# Substitutions in a minibinder against an archaeal toxin-antitoxin protein

The starting design was a 93-residue minibinder modelled against a protein from unclassified Candidatus Nanohaloarchaea, annotated as the cytotoxic translational repressor of a toxin-antitoxin stability system. All structures and binding outcomes were computed, and none was measured.

Target sequence: MNYSFKETAKNSLEELDVDEVKEILRLIEEMIEEGFSHPKVKMIKERNGDWVYRLKVDRENTNHRVFLDYVEGDIKILDIMHRDVAYEGKYGNG

Starting binder sequence: QEEKPSLAFFGFAKLLALSDEIKESKKGEITVKFGSVTLTFKYDEDGDWFHITMDKEFSEEEKKLLSDEDVEKFYKLGKKLRKEREERERKQQ

Predicted complex (target, then binder):
């Protein structure tokens, strides 16, 4: 079982409240156990044309988007962004 | 039923506590044993990745012994130690 965090994703999690981090990481683990049919997981296309998974985290106090790949049994967490800004950059597909 | 600890949260909490040591390791990895599980931490300069490898899942007995409060203590300690190290490095510059 392998988890990989981009340093930027690690830093984003460090800035969050501990309860937010627990919920995000619990949902990632839930996704791994249930597979890509998890209702909060969707494939999206980046501006550069590559496909990534987006995990939607919507709770009363936690509204984030986790962008990740699942490659060769590895979970690679690319970015964690608040909902309001998540689609303004490379994950925005106009 | 009592919420069991997340393996991902435990791994991340340990990553925070060890992140500077992982980056500074000449072997590029640090290995930690917790119960029956071996965790290996590695920093990959190509793309700035932190890798966490766990050789197995926690057993059901191990999950019962862990609590979110215990893992939360590791997480908070990791953040504190990282902030203290960053402050020391900034003062030395």
């Amino acid at each position: 079982m392998n988890y990989s965090f981009k340093e930027t994703a690690k830093n984003s999690l460090e800035e969050l409240d501990v309860d937010e981090v627990k919920e995000i990481l619990r949902l990632i683990e839930e996704m791994i156990e249930e597979g890509f049919s998890h209702p909060k997981v969707k494939m999206i296309k980046e501006r550069n044309g590559d496909w990534v998974y987006r995990l939607k985290v919507d709770r009363e106090n936690t509204n984030h988007r986790v962008f990740l790949d699942y490659v060769e049994g590895d979970i690679k967490i690319l970015d964690i962004m608040h909902r309001d800004v998540a689609y303004e950059g490379k994950y925005g597909n106009g | 039923q009592e919420e069991k600890p997340s393996l991902a949260f435990f791994g991340f909490a340990k990553l925070l506590a060890l992140s500077d040591e992982i980056k500074e390791s000449k072997k590029g990895e640090i290995t930690v044993k917790f119960g029956s599980v071996t965790l290996t931490f590695k920093y990959d300069e190509d793309g700035d990745w932190f890798h966490i490898t766990m050789d197995k899942e926690f057993s059901e007995e191990e999950k019962k012994l862990l609590s979110d409060e215990d893992v939360e203590k590791f997480y908070k300690l990791g953040k504190k130690l990282r902030k203290e190290r960053e402050e020391r490095e900034r003062k030395q510059q």

The binder's third strand paired with the target's N-terminal strand through backbone hydrogen bonds to target M1, Y3, F5 and E7. Its first helix laid A8, F9 and F12 on a largely hydrophobic target surface that included Y3, F5, L13, V21 and L25. Its third helix met target E14, V18 and K22. Each trial was compared with the baseline, meaning the best design up to that point.

## 1. A8->I + F9->Y + K14->I

Binder A8 lay against target Y3 and L25, F9 against target V18, V21, K22 and L25, and K14 made no lasting contact. With these substitutions, the starting design was predicted to be outperformed, and the variant became the baseline.

I8 extended its reach to target E29, Y9 kept its neighbors except V18, and I14 stayed off the interface. The larger side chain at position 8 may have filled space that alanine left open, although no substitution was tested alone.

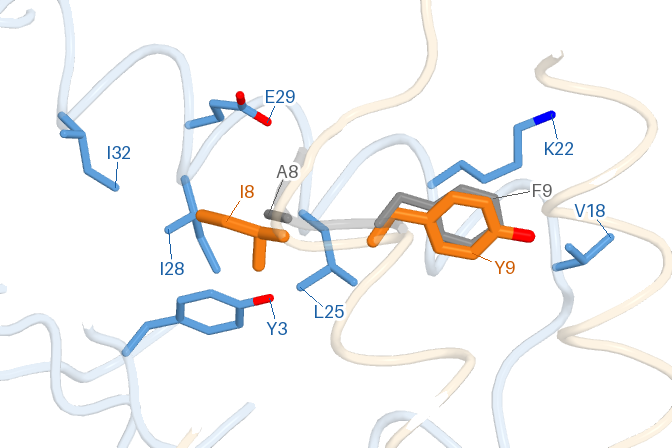
A8->I and F9->Y near target Y3, K22, L25 and E29, with old side chains in gray, new ones in orange and target residues in blue. In every panel, a dashed line is a polar contact in that particular model; a bond that most other predictions lack is treated as absent in the text.

## 2. L15->T + K79->H

Binder L15 rested on target F5 and K10, while K79 hydrogen-bonded to the backbone of target E14 and L16. With this pair included, the binder was expected to underperform the baseline, which was retained.

T15 only grazed target K10, H79 kept just the bond to L16, and binder F12 lost contact with target F5. Threonine offers less nonpolar surface than leucine, and histidine has less reach than lysine, so either could have loosened the fit.

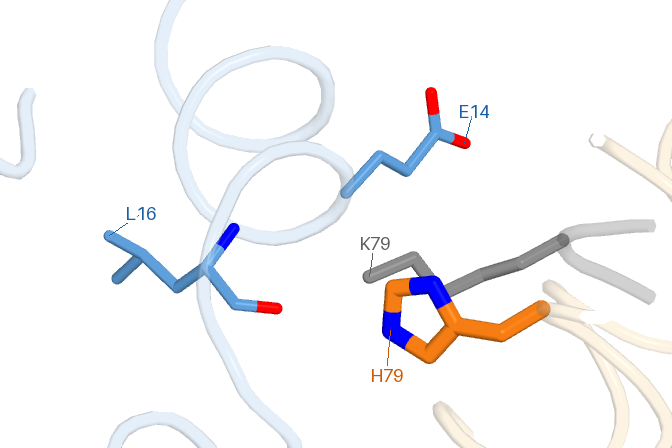
K79->H beside target E14 and L16.

## 3. W49->Y + F50->Y

Binder W49 covered target S4, F5, K6, K76, I77 and L78, and F50 lay against target E7 and K10 while pairing with the backbone of F5. The variant performed on par with the baseline in the prediction and was not kept.

Y49 lost target F5 and I77, whereas Y50 reproduced the phenylalanine's contacts. Retaining aromatic rings and strand pairing apparently sufficed.

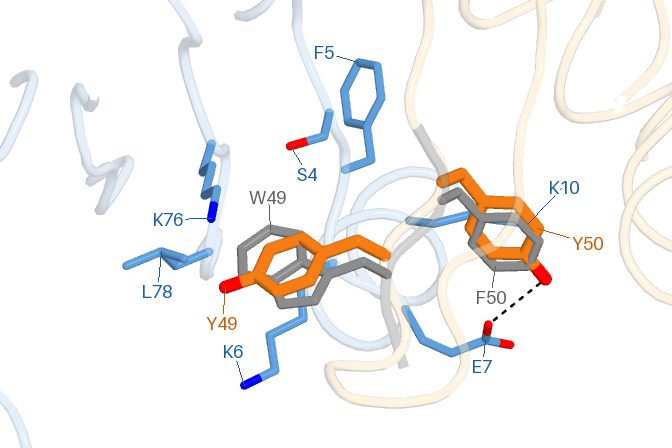
W49->Y and F50->Y with target S4, F5, K6, E7, K10, K76 and L78.

## 4. I8->Y + Y43->F

Binder I8 contacted target Y3, L25 and E29, and Y43 sat at the fringe of target E7. This binder was computed to bind as strongly as the baseline, which stayed in place.

Y8 left target L25 but reached M1, I28 and I32, and its backbone bonded to Y3. F43 remained peripheral. The site seemed to accommodate a large ring without rewarding it.

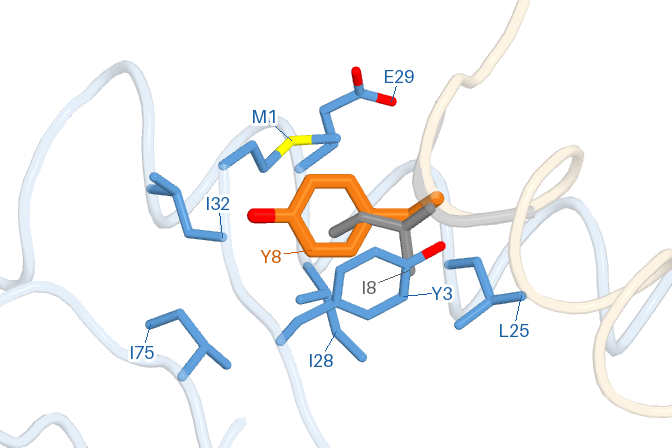
I8->Y among target M1, Y3, L25, I28, E29 and I32.

## 5. S19->A + M54->I

Binder S19 touched target K10, and M54 paired with the backbone of target M1. Predicted binding was essentially unaffected, and neither substitution was adopted.

A19 largely withdrew from target K10, while I54 kept the pairing and added contact with target Y3. Backbone hydrogen bonds need no particular side chain, which probably explained the tolerance for strand-favoring isoleucine.

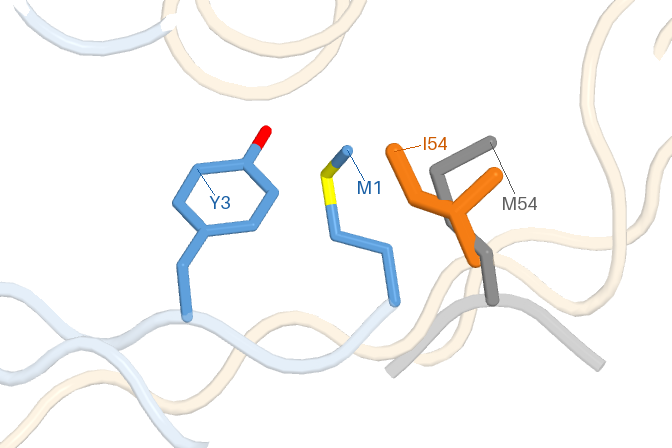
M54->I beside target M1 and Y3.

## 6. K23->H + F50->Q + R82->Y

Binder K23 formed a salt bridge with target E7, and F50 lay on target E7 and K10. R82 formed a salt bridge with target E14, close to the like charge of target K10. After these substitutions, the baseline was predicted to be by far the better binder and was retained.

The variant could not be placed reliably on the target, so its contacts were unknown. Removing an aromatic ring along with the positive partners of target E7 and E14 may have been too much at once, but the effects could not be separated.

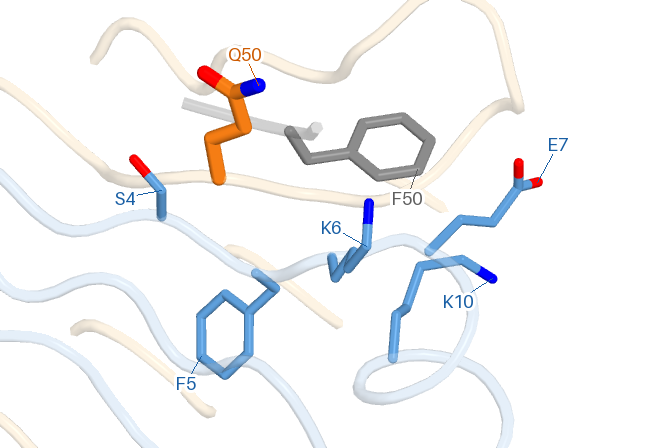
F50->Q near target F5, E7 and K10, with the variant superimposed on the earlier design's pose.

## 7. L15->Y + D48->Q + R82->L

Binder L15 contacted target F5 and K10, D48 paired with the backbone of target E7 despite their like charges, and R82 bridged to target E14. With all three replaced, the binder was expected to track the baseline closely, and it was set aside.

Y15 hydrogen-bonded to target K10 and E14, Q48 kept the pairing without the repulsion, and L82 rested against E14. The salt bridge from position 82 thus appeared dispensable here, though the other changes may have offset its loss.

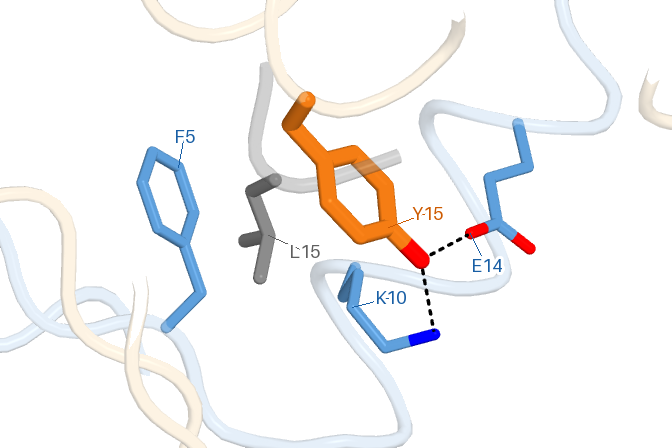
L15->Y with target F5, K10 and E14.

## 8. L7->A + S19->P + I52->M

The backbone of binder L7 bonded to target Y3 and E29, and S19 touched target K10. I52 paired with target Y3 and lay against Y3 and F5. The variant performed worse than the baseline in the prediction and was dropped.

A7 lost the bond to target Y3, P19 made no lasting contact, and M52 no longer reached target F5. Alanine at position 19 had been tolerated, but proline lacks a backbone NH and may have distorted the helix. Thinner packing around target F5 could also have contributed.

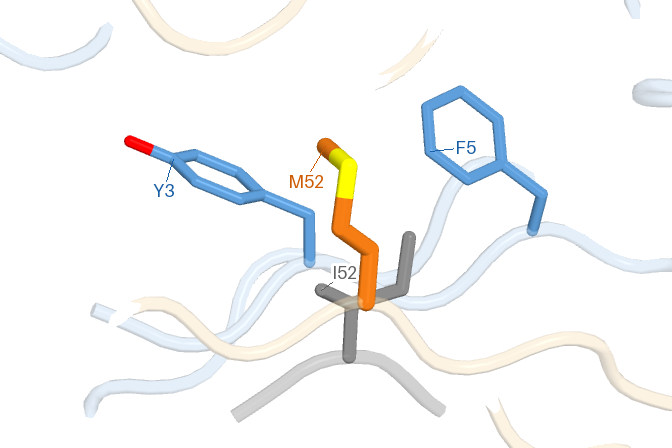
I52->M beside target Y3 and F5.

## 9. F12->D + K23->P + R82->Q

Binder F12 sat among target F5, K10, L13, V21 and L25, while K23 and R82 formed salt bridges with target E7 and E14, respectively. This binder was computed to bind far more weakly than the baseline and was discarded.

The pose shifted. D12 only brushed target K22, P23 left the interface, Q82 scarcely reached target E14, and binder L7 lost its backbone bonds to the target. Burying a carboxylate in a hydrophobic pocket is costly and was a likely cause, though a helical proline and the lost salt bridges may have added to it.

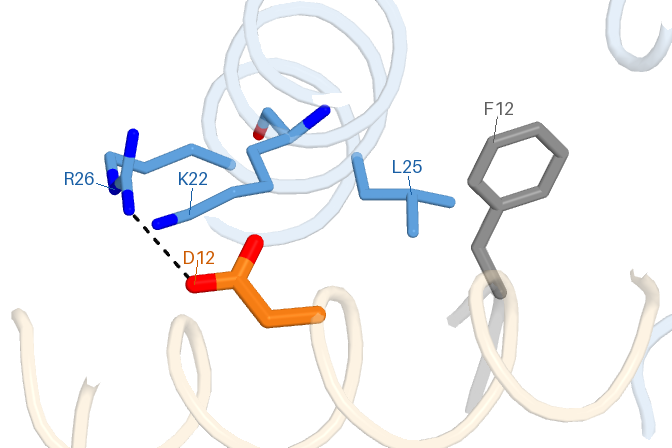
F12->D near target K22, L25 and R26, with the old binder superimposed on the new pose.

## 10. L16->V + F50->W

Binder L16 touched target E14, and F50 lay on target E7 and K10 while pairing with F5. Predicted binding improved, and this variant became the baseline.

V16 still touched target E14. W50 kept the earlier contacts and added a hydrogen bond to target E7, while binder S19 gained one to target K10. An indole can both cover the aliphatic parts of charged side chains and donate a hydrogen bond, which plausibly suited this site better than phenylalanine or tyrosine. A contribution from V16 could not be excluded.

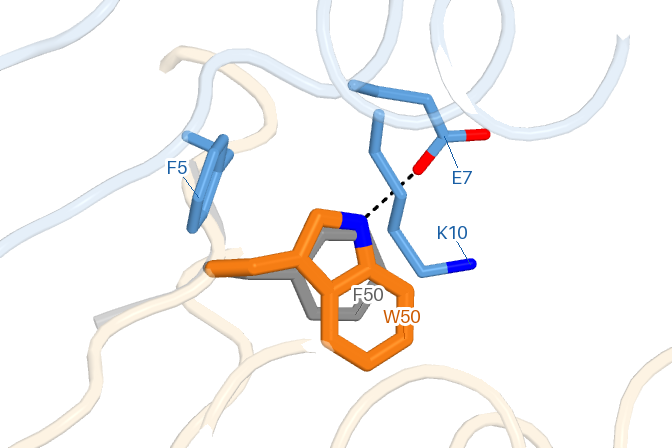
F50->W with target F5, E7 and K10.

## 11. G11->L + G47->T + W49->F

Binder G11 hardly reached target Y3, G47 made a backbone bond to target K6, and W49 covered target S4, F5, K6, K76 and L78. With these substitutions, the baseline was predicted to be matched, and it was retained.

L11 settled against target Y3, T47 kept the backbone bond, and F49 preserved the tryptophan's contacts. Binder L7, I8 and T53 lost hydrogen bonds to the target strand, perhaps cancelling any benefit from the leucine.

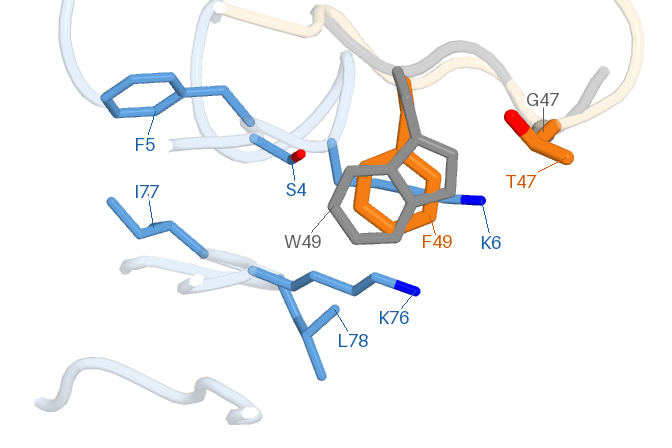
W49->F and G47->T with target S4, F5, K6, K76 and L78.

## 12. K4->I + F12->L + R82->L

Binder K4 made a backbone bond to target R26, F12 filled the pocket lined by target F5, K10, L13, V21 and L25, and R82 bridged to target E14. With this set included, the binder was expected to underperform the baseline and was not kept.

I4 lost its contact, L12 reached only target L13, and L82 lay against target E14. Binder L7 also lost its backbone bonds to the target. Since R82->L had been tolerated in trial 7, an underfilled pocket at position 12 was the likelier explanation, with K4->I a possible contributor.

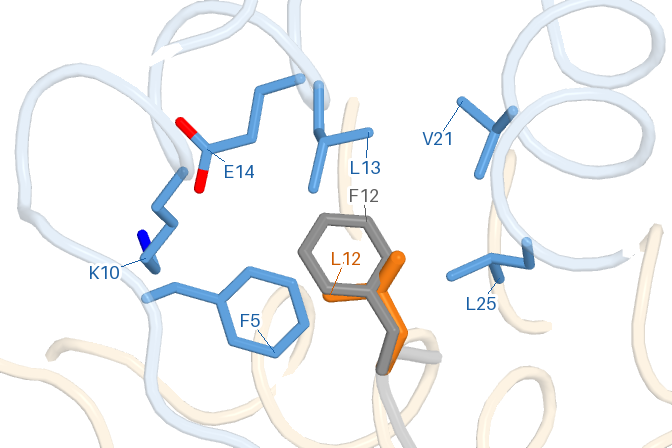
F12->L among target F5, K10, L13, V21 and L25.

## 13. G47->T + W49->F + Y75->F

Binder G47 bonded to target K6 through its backbone, W49 spanned target S4, F5, K6, K76 and L78, and Y75 touched target V18. The variant performed on par with the baseline in the prediction and was not carried forward.

T47 and F49 again preserved the existing contacts, and F75 reached target V21 as well as V18. The hydroxyl of binder Y75 seemed unnecessary against these nonpolar residues.

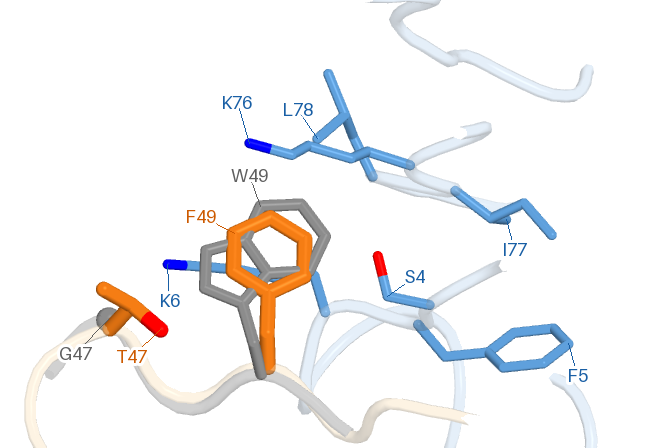
W49->F and G47->T beside target S4, F5, K6, K76 and L78.

## 14. E3->H + K23->R + G47->Y

Binder E3 and K23 formed salt bridges with target R26 and E7, respectively, and G47 made its backbone bond to target K6. This binder was computed to bind as strongly as the baseline, which remained unchanged.

H3 lost its contact, R23 only skimmed target E7, and Y47 kept the backbone bond. The salt bridges probably contributed little, as is common where water competes for exposed charges.

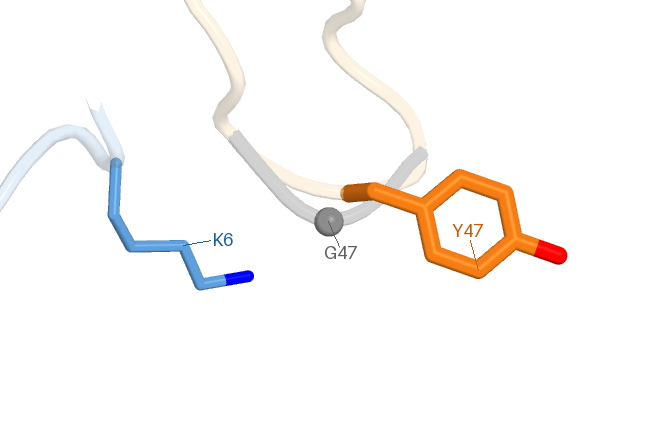
G47->Y beside target K6.

## 15. K23->N + K76->R

Binder K23 bridged to target E7, and binder K76 rested on target V18. Predicted binding was about the same, and the baseline stood.

N23 made no lasting contact, while R76 still lay on target V18, presumably through its aliphatic stem. This suggested that losing the salt bridge from position 23 did not by itself explain the large drops in trials 6 and 9.

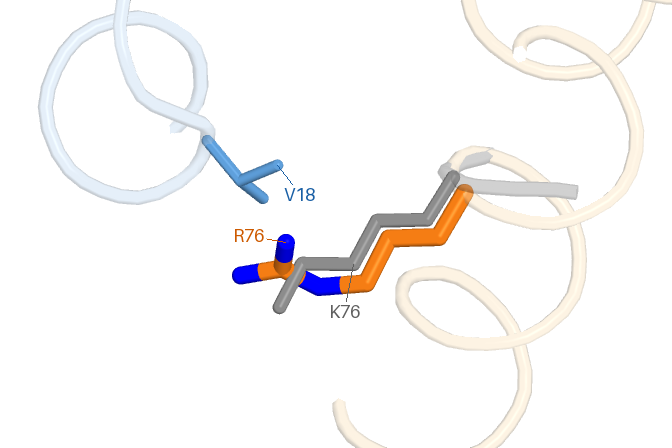
Binder K76->R beside target V18.

## 16. S36->G + D48->E + D68->E

Binder S36 lay away from the interface, D48 paired with the backbone of target E7, and D68 formed a salt bridge with target K22. With these substitutions, the baseline was predicted to be equalled, and it was kept.

G36 stayed clear of the target, and E48 preserved the pairing. The longer E68 bridged to both target K22 and R26, but the added charge pairing brought no evident gain, perhaps because it was exposed to solvent.

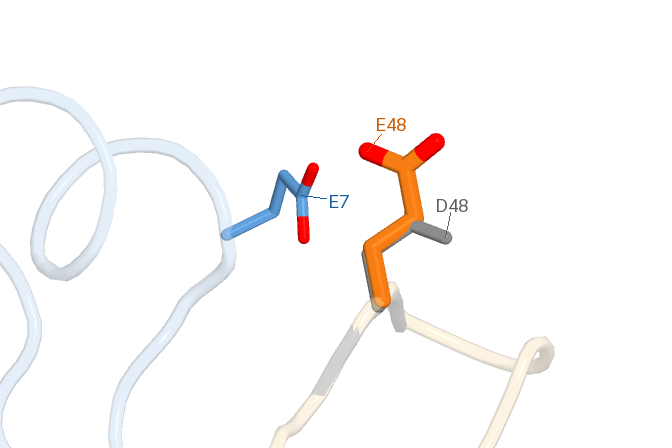
D48->E beside target E7.

## 17. K4->L + I8->V + T53->S

Binder K4 made a backbone bond to target R26, and T53 hydrogen-bonded to target N2. I8 contacted target Y3, L25, I28 and E29, with backbone bonds to Y3 and E29. With all three substitutions included, the binder was expected to track the baseline closely and was not adopted.

L4 and V8 kept their backbone bonds, V8 lost target I28, and S53 only grazed target M1 and N2. Valine apparently supplied enough nonpolar bulk at position 8.

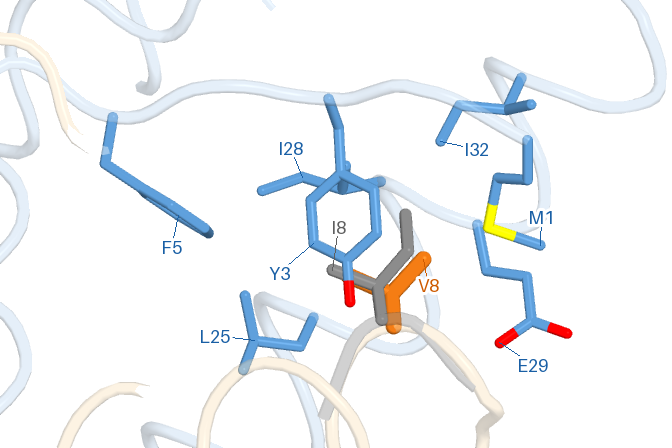
I8->V among target Y3, L25, I28 and E29.

## The best design and what the target favored

The best design came from trial 10 and carried A8->I + F9->Y + K14->I + L16->V + F50->W. It was predicted to bind far better than the starting design, with a confidently modelled interface.

Final binder sequence: QEEKPSLIYFGFAILVALSDEIKESKKGEITVKFGSVTLTFKYDEDGDWWHITMDKEFSEEEKKLLSDEDVEKFYKLGKKLRKEREERERKQQ

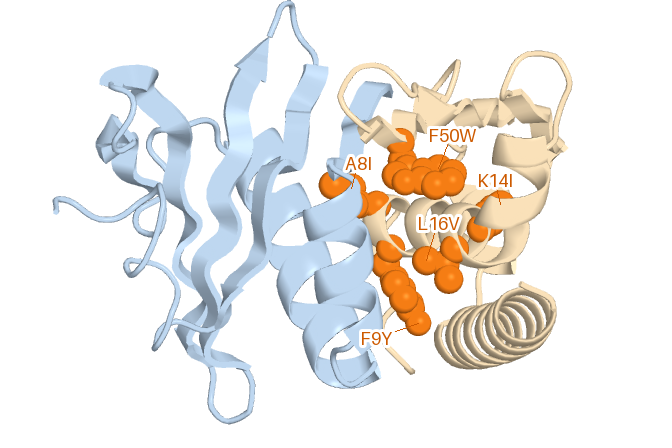
The whole final complex, with the target in pale blue, the binder in pale orange and side chains that differ from the start as orange spheres.

The predictions favored a binder strand, residues 48 to 54, paired with the backbone of target M1 to E7, beside a helix covering the target's hydrophobic face. On that helix, the preferred residues were phenylalanine at position 12, against target F5, L13, V21 and L25, and a side chain larger than alanine at position 8, where isoleucine, valine and tyrosine all served. Tyrosine at position 9 covered target V21, K22 and L25, and position 15 accepted leucine or tyrosine beside target K10.

On the binder strand, tryptophan, phenylalanine and tyrosine all suited position 49. Position 50 favored an aromatic ring over target E7 and K10, with tryptophan in the best design, and isoleucine at position 52 maintained contact with target F5. Binder positions 47 and 48, which bonded through their backbones, tolerated varied side chains, and individual peripheral salt bridges appeared to matter little.

The predictions disfavored variants with a smaller or charged residue at binder position 12, glutamine at 50, proline in the first helix, or threonine at 15 together with histidine at 79. Because substitutions were always tested in groups, these preferences remained inferences about each position.